A nanobody against a DUF504 domain-containing protein

A leucine on a target helix is the landmark of this site, lying within reach of several binder side chains and near a number of acidic residues. The target is a DUF504 domain-containing protein from Nitrososphaerota, possibly just one domain of it, and the binder is a nanobody. Nothing here has been measured: structures and outcomes alike are computed predictions.

Target sequence: MARKGRLEEIFSKALYADDAALYSVSYRDFENIVEVSLPEFVSLSENLQVIPQNRIVLVKKGNQILYRKHGY

Starting nanobody: QVQLVESGGGLVQAEGSLRLSCLVSGDISSSFSGGWYRQAPGKQREFVARISSKGYAIYADSVRGRFTISKDNSKKTLYLQMGSLQPEDTAVYYCRLGWDEDYWGQGTQVTVSS

Backbone model:
Amino acid sequence: MARKGRLEEIFSKALYADDAALYSVSYRDFENIVEVSLPEFVSLSENLQVIPQNRIVLVKKGNQILYRKHGY
Amino acid sequence: QVQLVESGGGLVQAEGSLRLSCLVSGDISSSFSGGWYRQAPGKQREFVARISSKGYAIYADSVRGRFTISKDNSKKTLYLQMGSLQPEDTAVYYCRLGWDEDYWGQGTQVTVSS
Repeated sequence: MARKGRLEEIFSKALYADDAALYSVSYRDFENIVEVSLPEFVSLSENLQVIPQNRIVLVKKGNQILYRKHGY
Repeated sequence: QVQLVESGGGLVQAEGSLRLSCLVSGDISSSFSGGWYRQAPGKQREFVARISSKGYAIYADSVRGRFTISKDNSKKTLYLQMGSLQPEDTAVYYCRLGWDEDYWGQGTQVTVSS
């Protein structure tokens, strides 16, 4: 989707064209922000299907921020 | 409606073990996801562990390697095996199902003495 395309592009590159283990995803779980590796996030979200993308607040590769949700 | 009852808490010495249970009653999917959270006095509730519908588990850094989340779909029960317990693990422990924010149960108290 056009408004969600940035995250999809980041994840596609990380999973198919780069080393996904170097990426981390931070997402909101109720009152907490939880950080996991991208492969862990794919498993937890059942291949990105069961966690709404609006819960994702930060995506990094190493120390490089690739996505930051507005207000975080 | 779905109801959650946590149990298995108690008083234990440091380095001890406890197993918490979360019994789910009501109409839920045969393959559910869920998580454990805890709240110490005067602190915000914090994430402990989560397990996906397919059984993939993640943990807070503070408990990784010491705690194991599991579930039994047929018994509609979520478990938390806690090992190598430390005083800082003292809290009321709560379970939740799915990603819904609707309910927190009464919780089960875990107290770890030094």

Numbering is sequential along each chain, with no antibody scheme. Every mutation is made in the binder, on the baseline, meaning the best design so far.

1. The Y56I variant's predicted engagement with the target fades. In CDR2, Tyr56 lies across the target's Glu40, Ser43 and Leu44, whereas the isoleucine design has no reliable pose. A short, branched side chain probably cannot cover this helical face as a flat ring does.

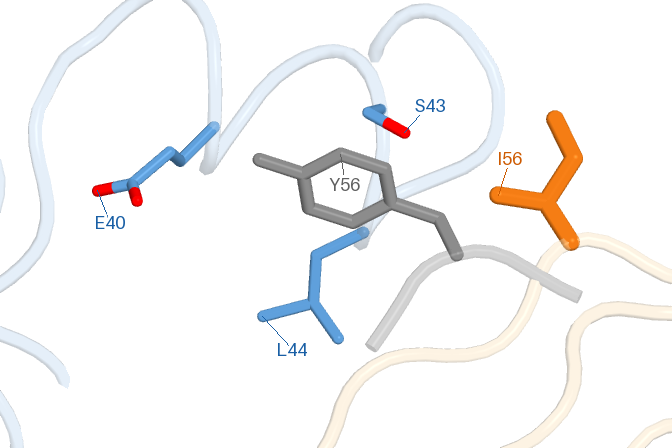
Y56I beside target Glu40, Ser43 and Leu44, with the old side chain gray, the new one orange and target residues blue. In every panel, a dashed line is a polar contact in that particular model; a bond that most other predictions lack is treated as absent in the text.

2. For I58V, the prediction is that binding stays about level. Both side chains at this CDR2 position touch the target's Leu44, so the methyl group removed seems to contribute little. The baseline keeps Ile58.

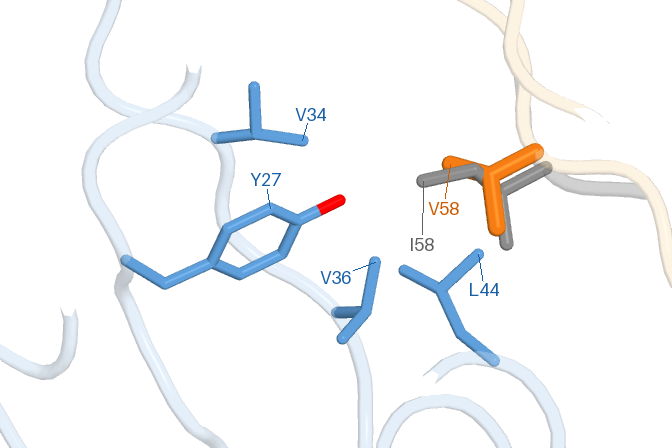
I58V with target Tyr27, Val34, Val36 and Leu44.

3. When I58Q is introduced, predicted binding declines. Isoleucine's contact with target Leu44 gives way to an uncertain placement of the binder. A polar amide is presumably a poor match for this hydrophobic spot.

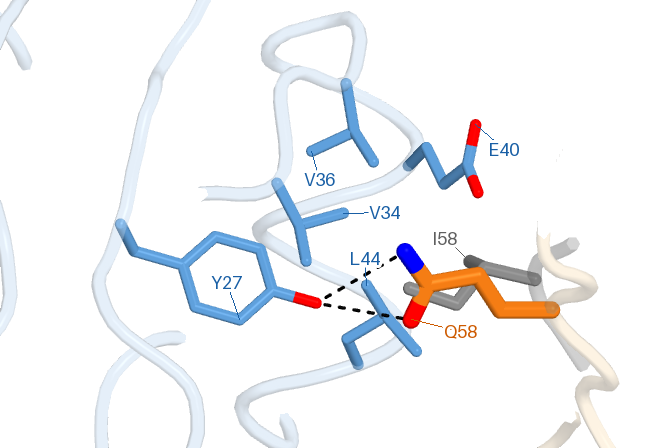
I58Q with target Tyr27, Val34, Val36, Glu40 and Leu44.

4. S53A+Y56A pushes modelled binding downward. In CDR2, Ser53 makes side-chain and backbone hydrogen bonds with target Glu46, while Tyr56 covers the helix. Without the hydroxyl and the ring, no dependable pose emerges, and either loss could be responsible.

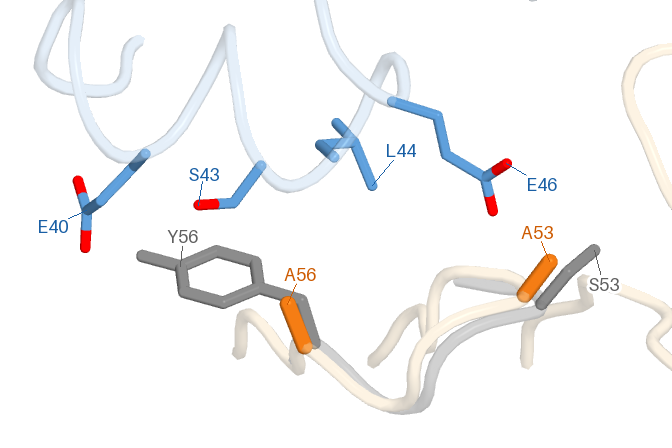
S53A+Y56A with target Glu40, Ser43, Leu44 and Glu46.

5. S33R+R96K raises predicted binding and becomes the baseline. Ser33 in CDR1 has no steady contact, but arginine reaches a salt bridge with target Glu46 and rests against Val50. In CDR3, Arg96 touches target Phe30, while Lys96 has no consistent partner at this stage. The binder's Ser52 also gains contact with Glu46, and its Trp99 with Asp29. The new charge pair is an attractive explanation, though this design cannot separate the mutations.

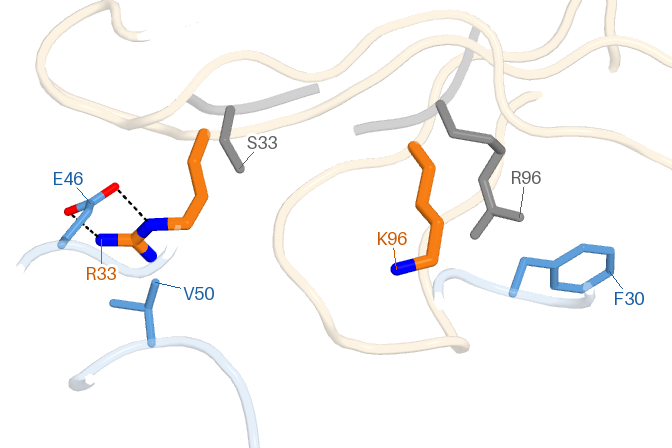
S33R+R96K with target Phe30, Glu46 and Val50.

6. Following R50H, the binder is expected to hold the target far less tightly. Arg50 in CDR2 forms a salt bridge with target Asp29 and touches Leu44; with histidine, the complex cannot be placed with confidence. Shorter and mostly neutral, histidine probably supplies neither the reach nor the charge.

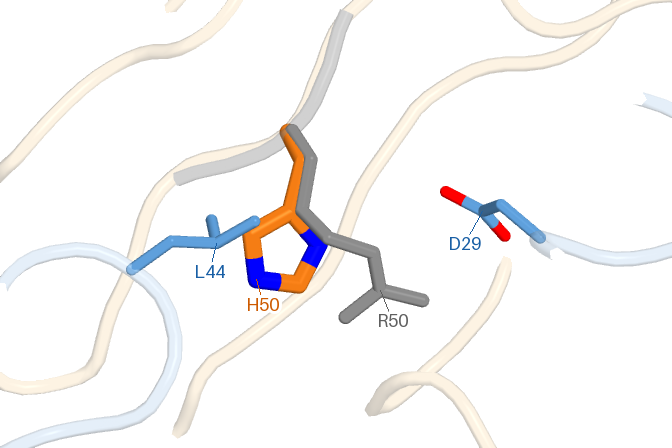
R50H, laid onto the earlier design's pose, with target Asp29 and Leu44.

7. With G34A+E101D, predicted engagement intensifies, and both mutations carry forward. Glu101 in CDR3 pairs with target Arg55, while Asp101 bridges to both Arg28 and Arg55 and touches Phe30, which the binder's Tyr37 ceases to contact. The shorter acid may sit better between the arginines. Position 34 in CDR1 has no steady contact before or after, so any contribution from alanine is likely indirect.

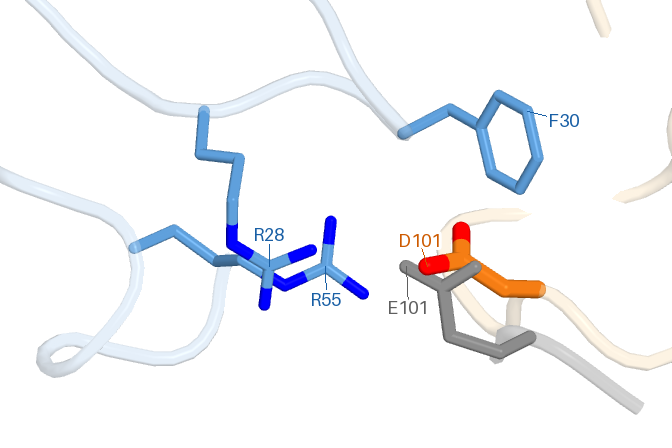
E101D with target Arg28, Phe30 and Arg55.

8. The computed call for S53Q is weaker binding. Glutamine retains the backbone hydrogen bond to target Glu46 but loses the one from serine's side chain. The small hydroxyl appears to be at the right distance, where a longer amide may overshoot.

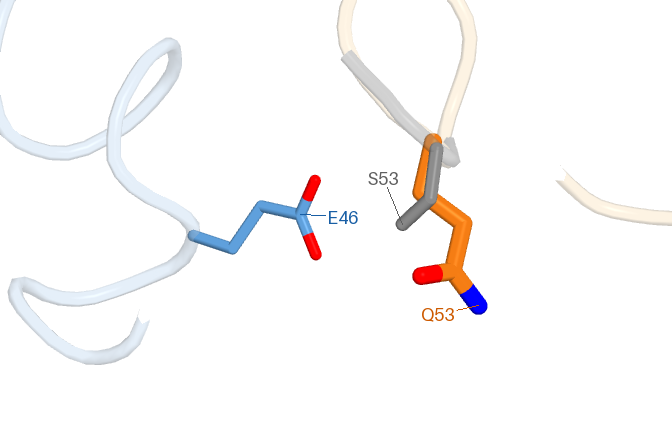
S53Q with target Glu46.

9. When R33F enters the baseline, predicted binding falls sharply. Arginine engages target Glu46 and Val50, but phenylalanine yields no trustworthy pose. A ring might suit the valine, yet it puts uncharged bulk beside a carboxylate that has lost its partner.

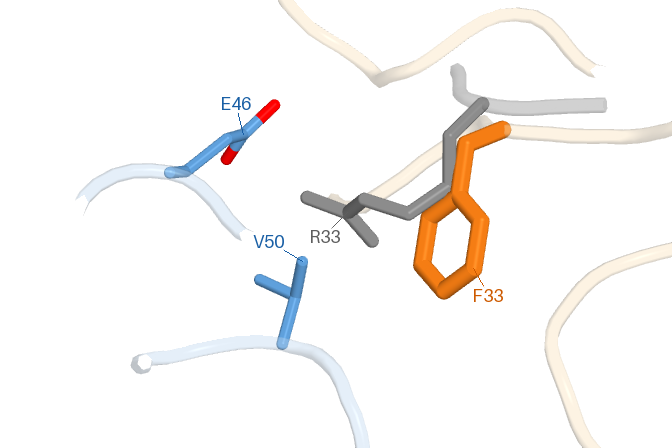
R33F with target Glu46 and Val50.

10. I58L moves modelled binding upward and joins the baseline. Leucine preserves the contact with target Leu44 and adds Val36 on a nearby strand. Branching one carbon farther from the backbone apparently lets the same hydrophobic bulk span both residues.

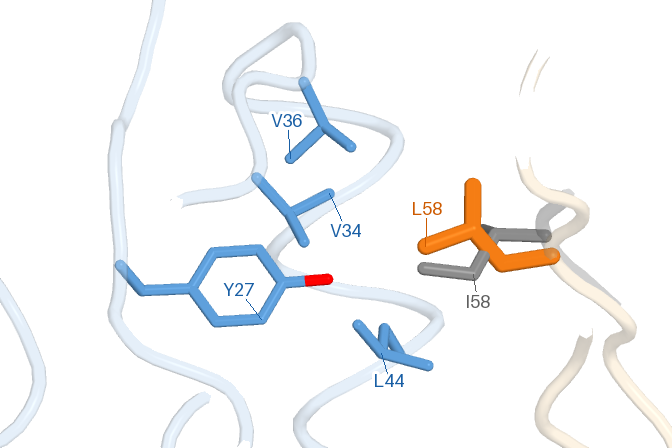
I58L with target Tyr27, Val34, Val36 and Leu44.

11. R50Y+Y56M leaves predicted binding far below the baseline. By now Arg50 contacts only target Leu44, and Tyr56 touches Ser43 and Leu44. The double mutant finds no convincing pose. Trading a flexible cation for a ring and a ring for a flexible chain may spoil the fit around Leu44, but the blame cannot be divided.

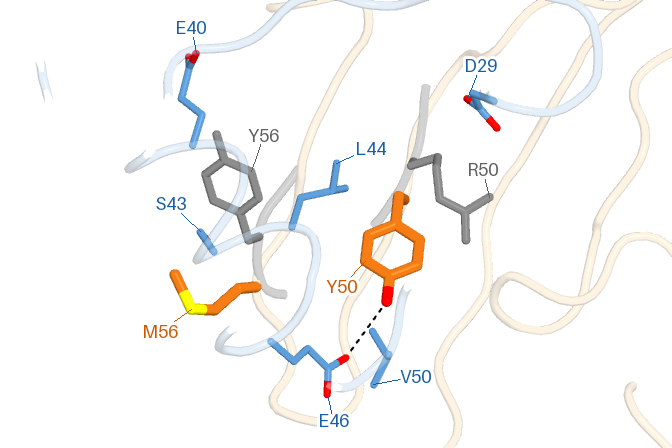
R50Y+Y56M with target Asp29, Glu40, Ser43, Leu44, Glu46 and Val50.

12. After Y56F, the binder is expected to grip the target more tightly, making this the baseline. Phenylalanine keeps tyrosine's contacts with target Ser43 and Leu44 and recovers the one with Glu40. The ring seems to be what matters, and without the hydroxyl it may settle more snugly on the helix.

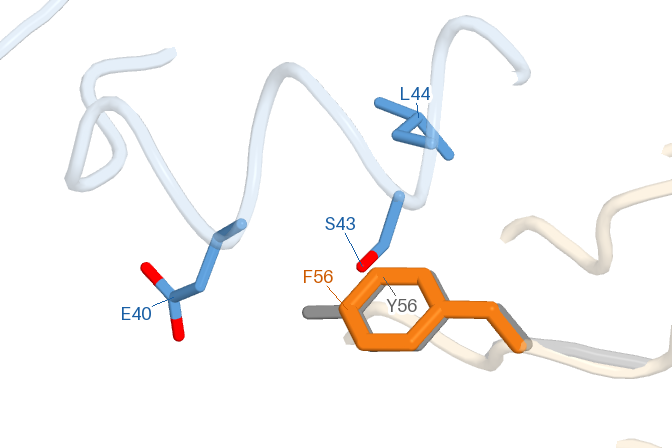
Y56F with target Glu40, Ser43 and Leu44.

13. In the L58F+D101L variant, predicted engagement fades badly. Leu58 fits against target Val36 and Leu44, and Asp101 engages Arg28, Arg55 and Phe30; replacing both leaves the pose unresolved. Leucine cannot form the salt bridges and phenylalanine may crowd its niche, so either could explain the drop.

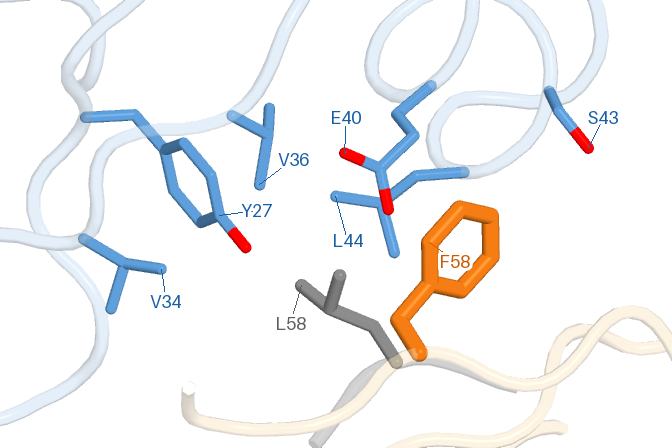
L58F with target Tyr27, Val34, Val36, Glu40, Ser43 and Leu44.

14. For S53K, the forecast is much weaker binding. Serine's hydrogen bonds to target Glu46 are replaced by no credible arrangement, although lysine's charge looks complementary. As with glutamine, length may be the problem, and the binder's Arg33 already pairs with that glutamate.

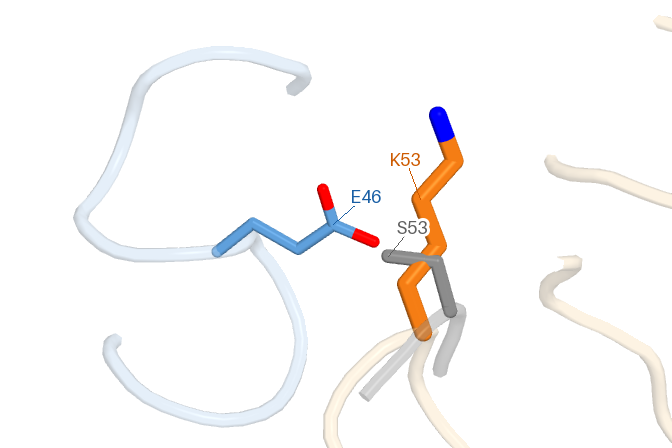
S53K with target Glu46.

15. Introducing R33S+K96R brings a steep decline in predicted binding. Serine only grazes target Glu46, giving up arginine's salt bridge and Val50 contact. Lys96 by now pairs with target Asp29 while lying near the like-charged Arg55, and Arg96 does the same. However, the binder's Asp101 loses its bridges to both Arg28 and Arg55.

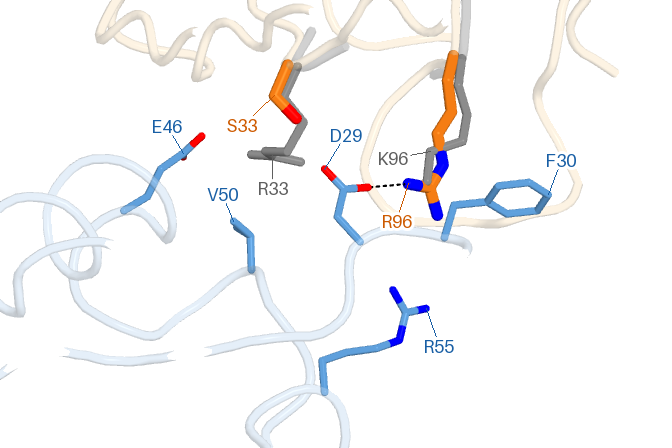
R33S+K96R with target Asp29, Phe30, Glu46, Val50 and Arg55.

16. R33S alone pushes modelled binding down. Serine makes no steady contact in place of those with target Glu46 and Val50. The binder's Ser52 also lets go of Glu46, although its Arg50 regains the Asp29 bridge. This isolates a benefit of Arg33. The milder drop than in design 15 suggests that Arg96 does additional harm there, perhaps by disturbing Asp101's salt bridges.

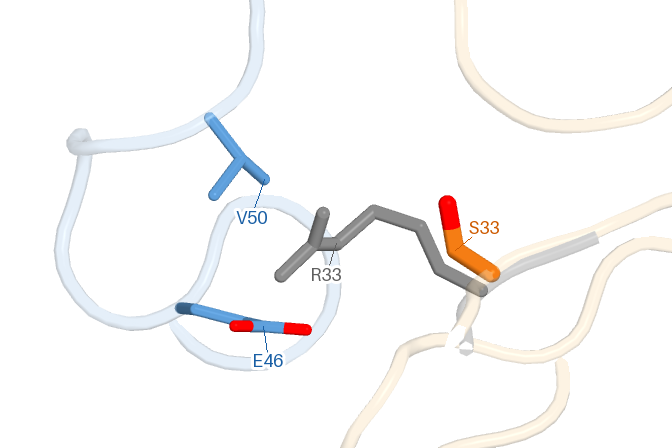
R33S with target Glu46 and Val50.

The best overall is design 12, carrying S33R+G34A+Y56F+I58L+R96K+E101D. Its predicted binding is far better than the start's, with moderate confidence in the modelled interface.

Final nanobody: QVQLVESGGGLVQAEGSLRLSCLVSGDISSSFRAGWYRQAPGKQREFVARISSKGFALYADSVRGRFTISKDNSKKTLYLQMGSLQPEDTAVYYCKLGWDDDYWGQGTQVTVSS

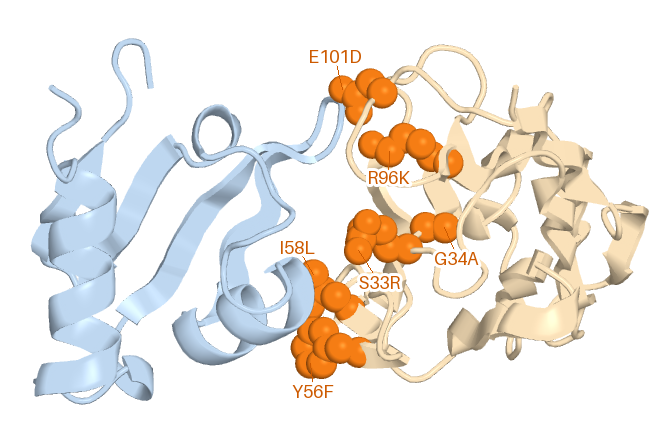
The final complex, with the target pale blue, the binder pale orange and side chains that differ from the start as orange spheres.

The predictions favor hydrophobic cover for the target's Leu44, with charged partners around it. On the binder, that means phenylalanine at 56 along the helix and leucine at 58 reaching Val36. Target Glu46 is best served by arginine at 33 and a small serine at 53. Aspartate at 101 pairs with target Arg28 and Arg55, and lysine at 96 with Asp29. Arg50 is worth retaining, though its contacts vary between designs.

Other contacts persist without being tested by mutation. The binder's Trp99 touches target Tyr27, Asp29, Leu44, Val50 and Ile51 and makes a backbone hydrogen bond with Arg55. From the framework, Tyr37 engages Asp29, Phe47 meets Asn32 and Val34, and Trp104 rests on Phe30.

The predictions argue against losing the ring at 56, a polar residue at 58, long side chains at 53, and replacing the arginine at 33 or 50. Phenylalanine at 58, leucine at 101 and a return to arginine at 96 are also suspect, though each appears only alongside another mutation.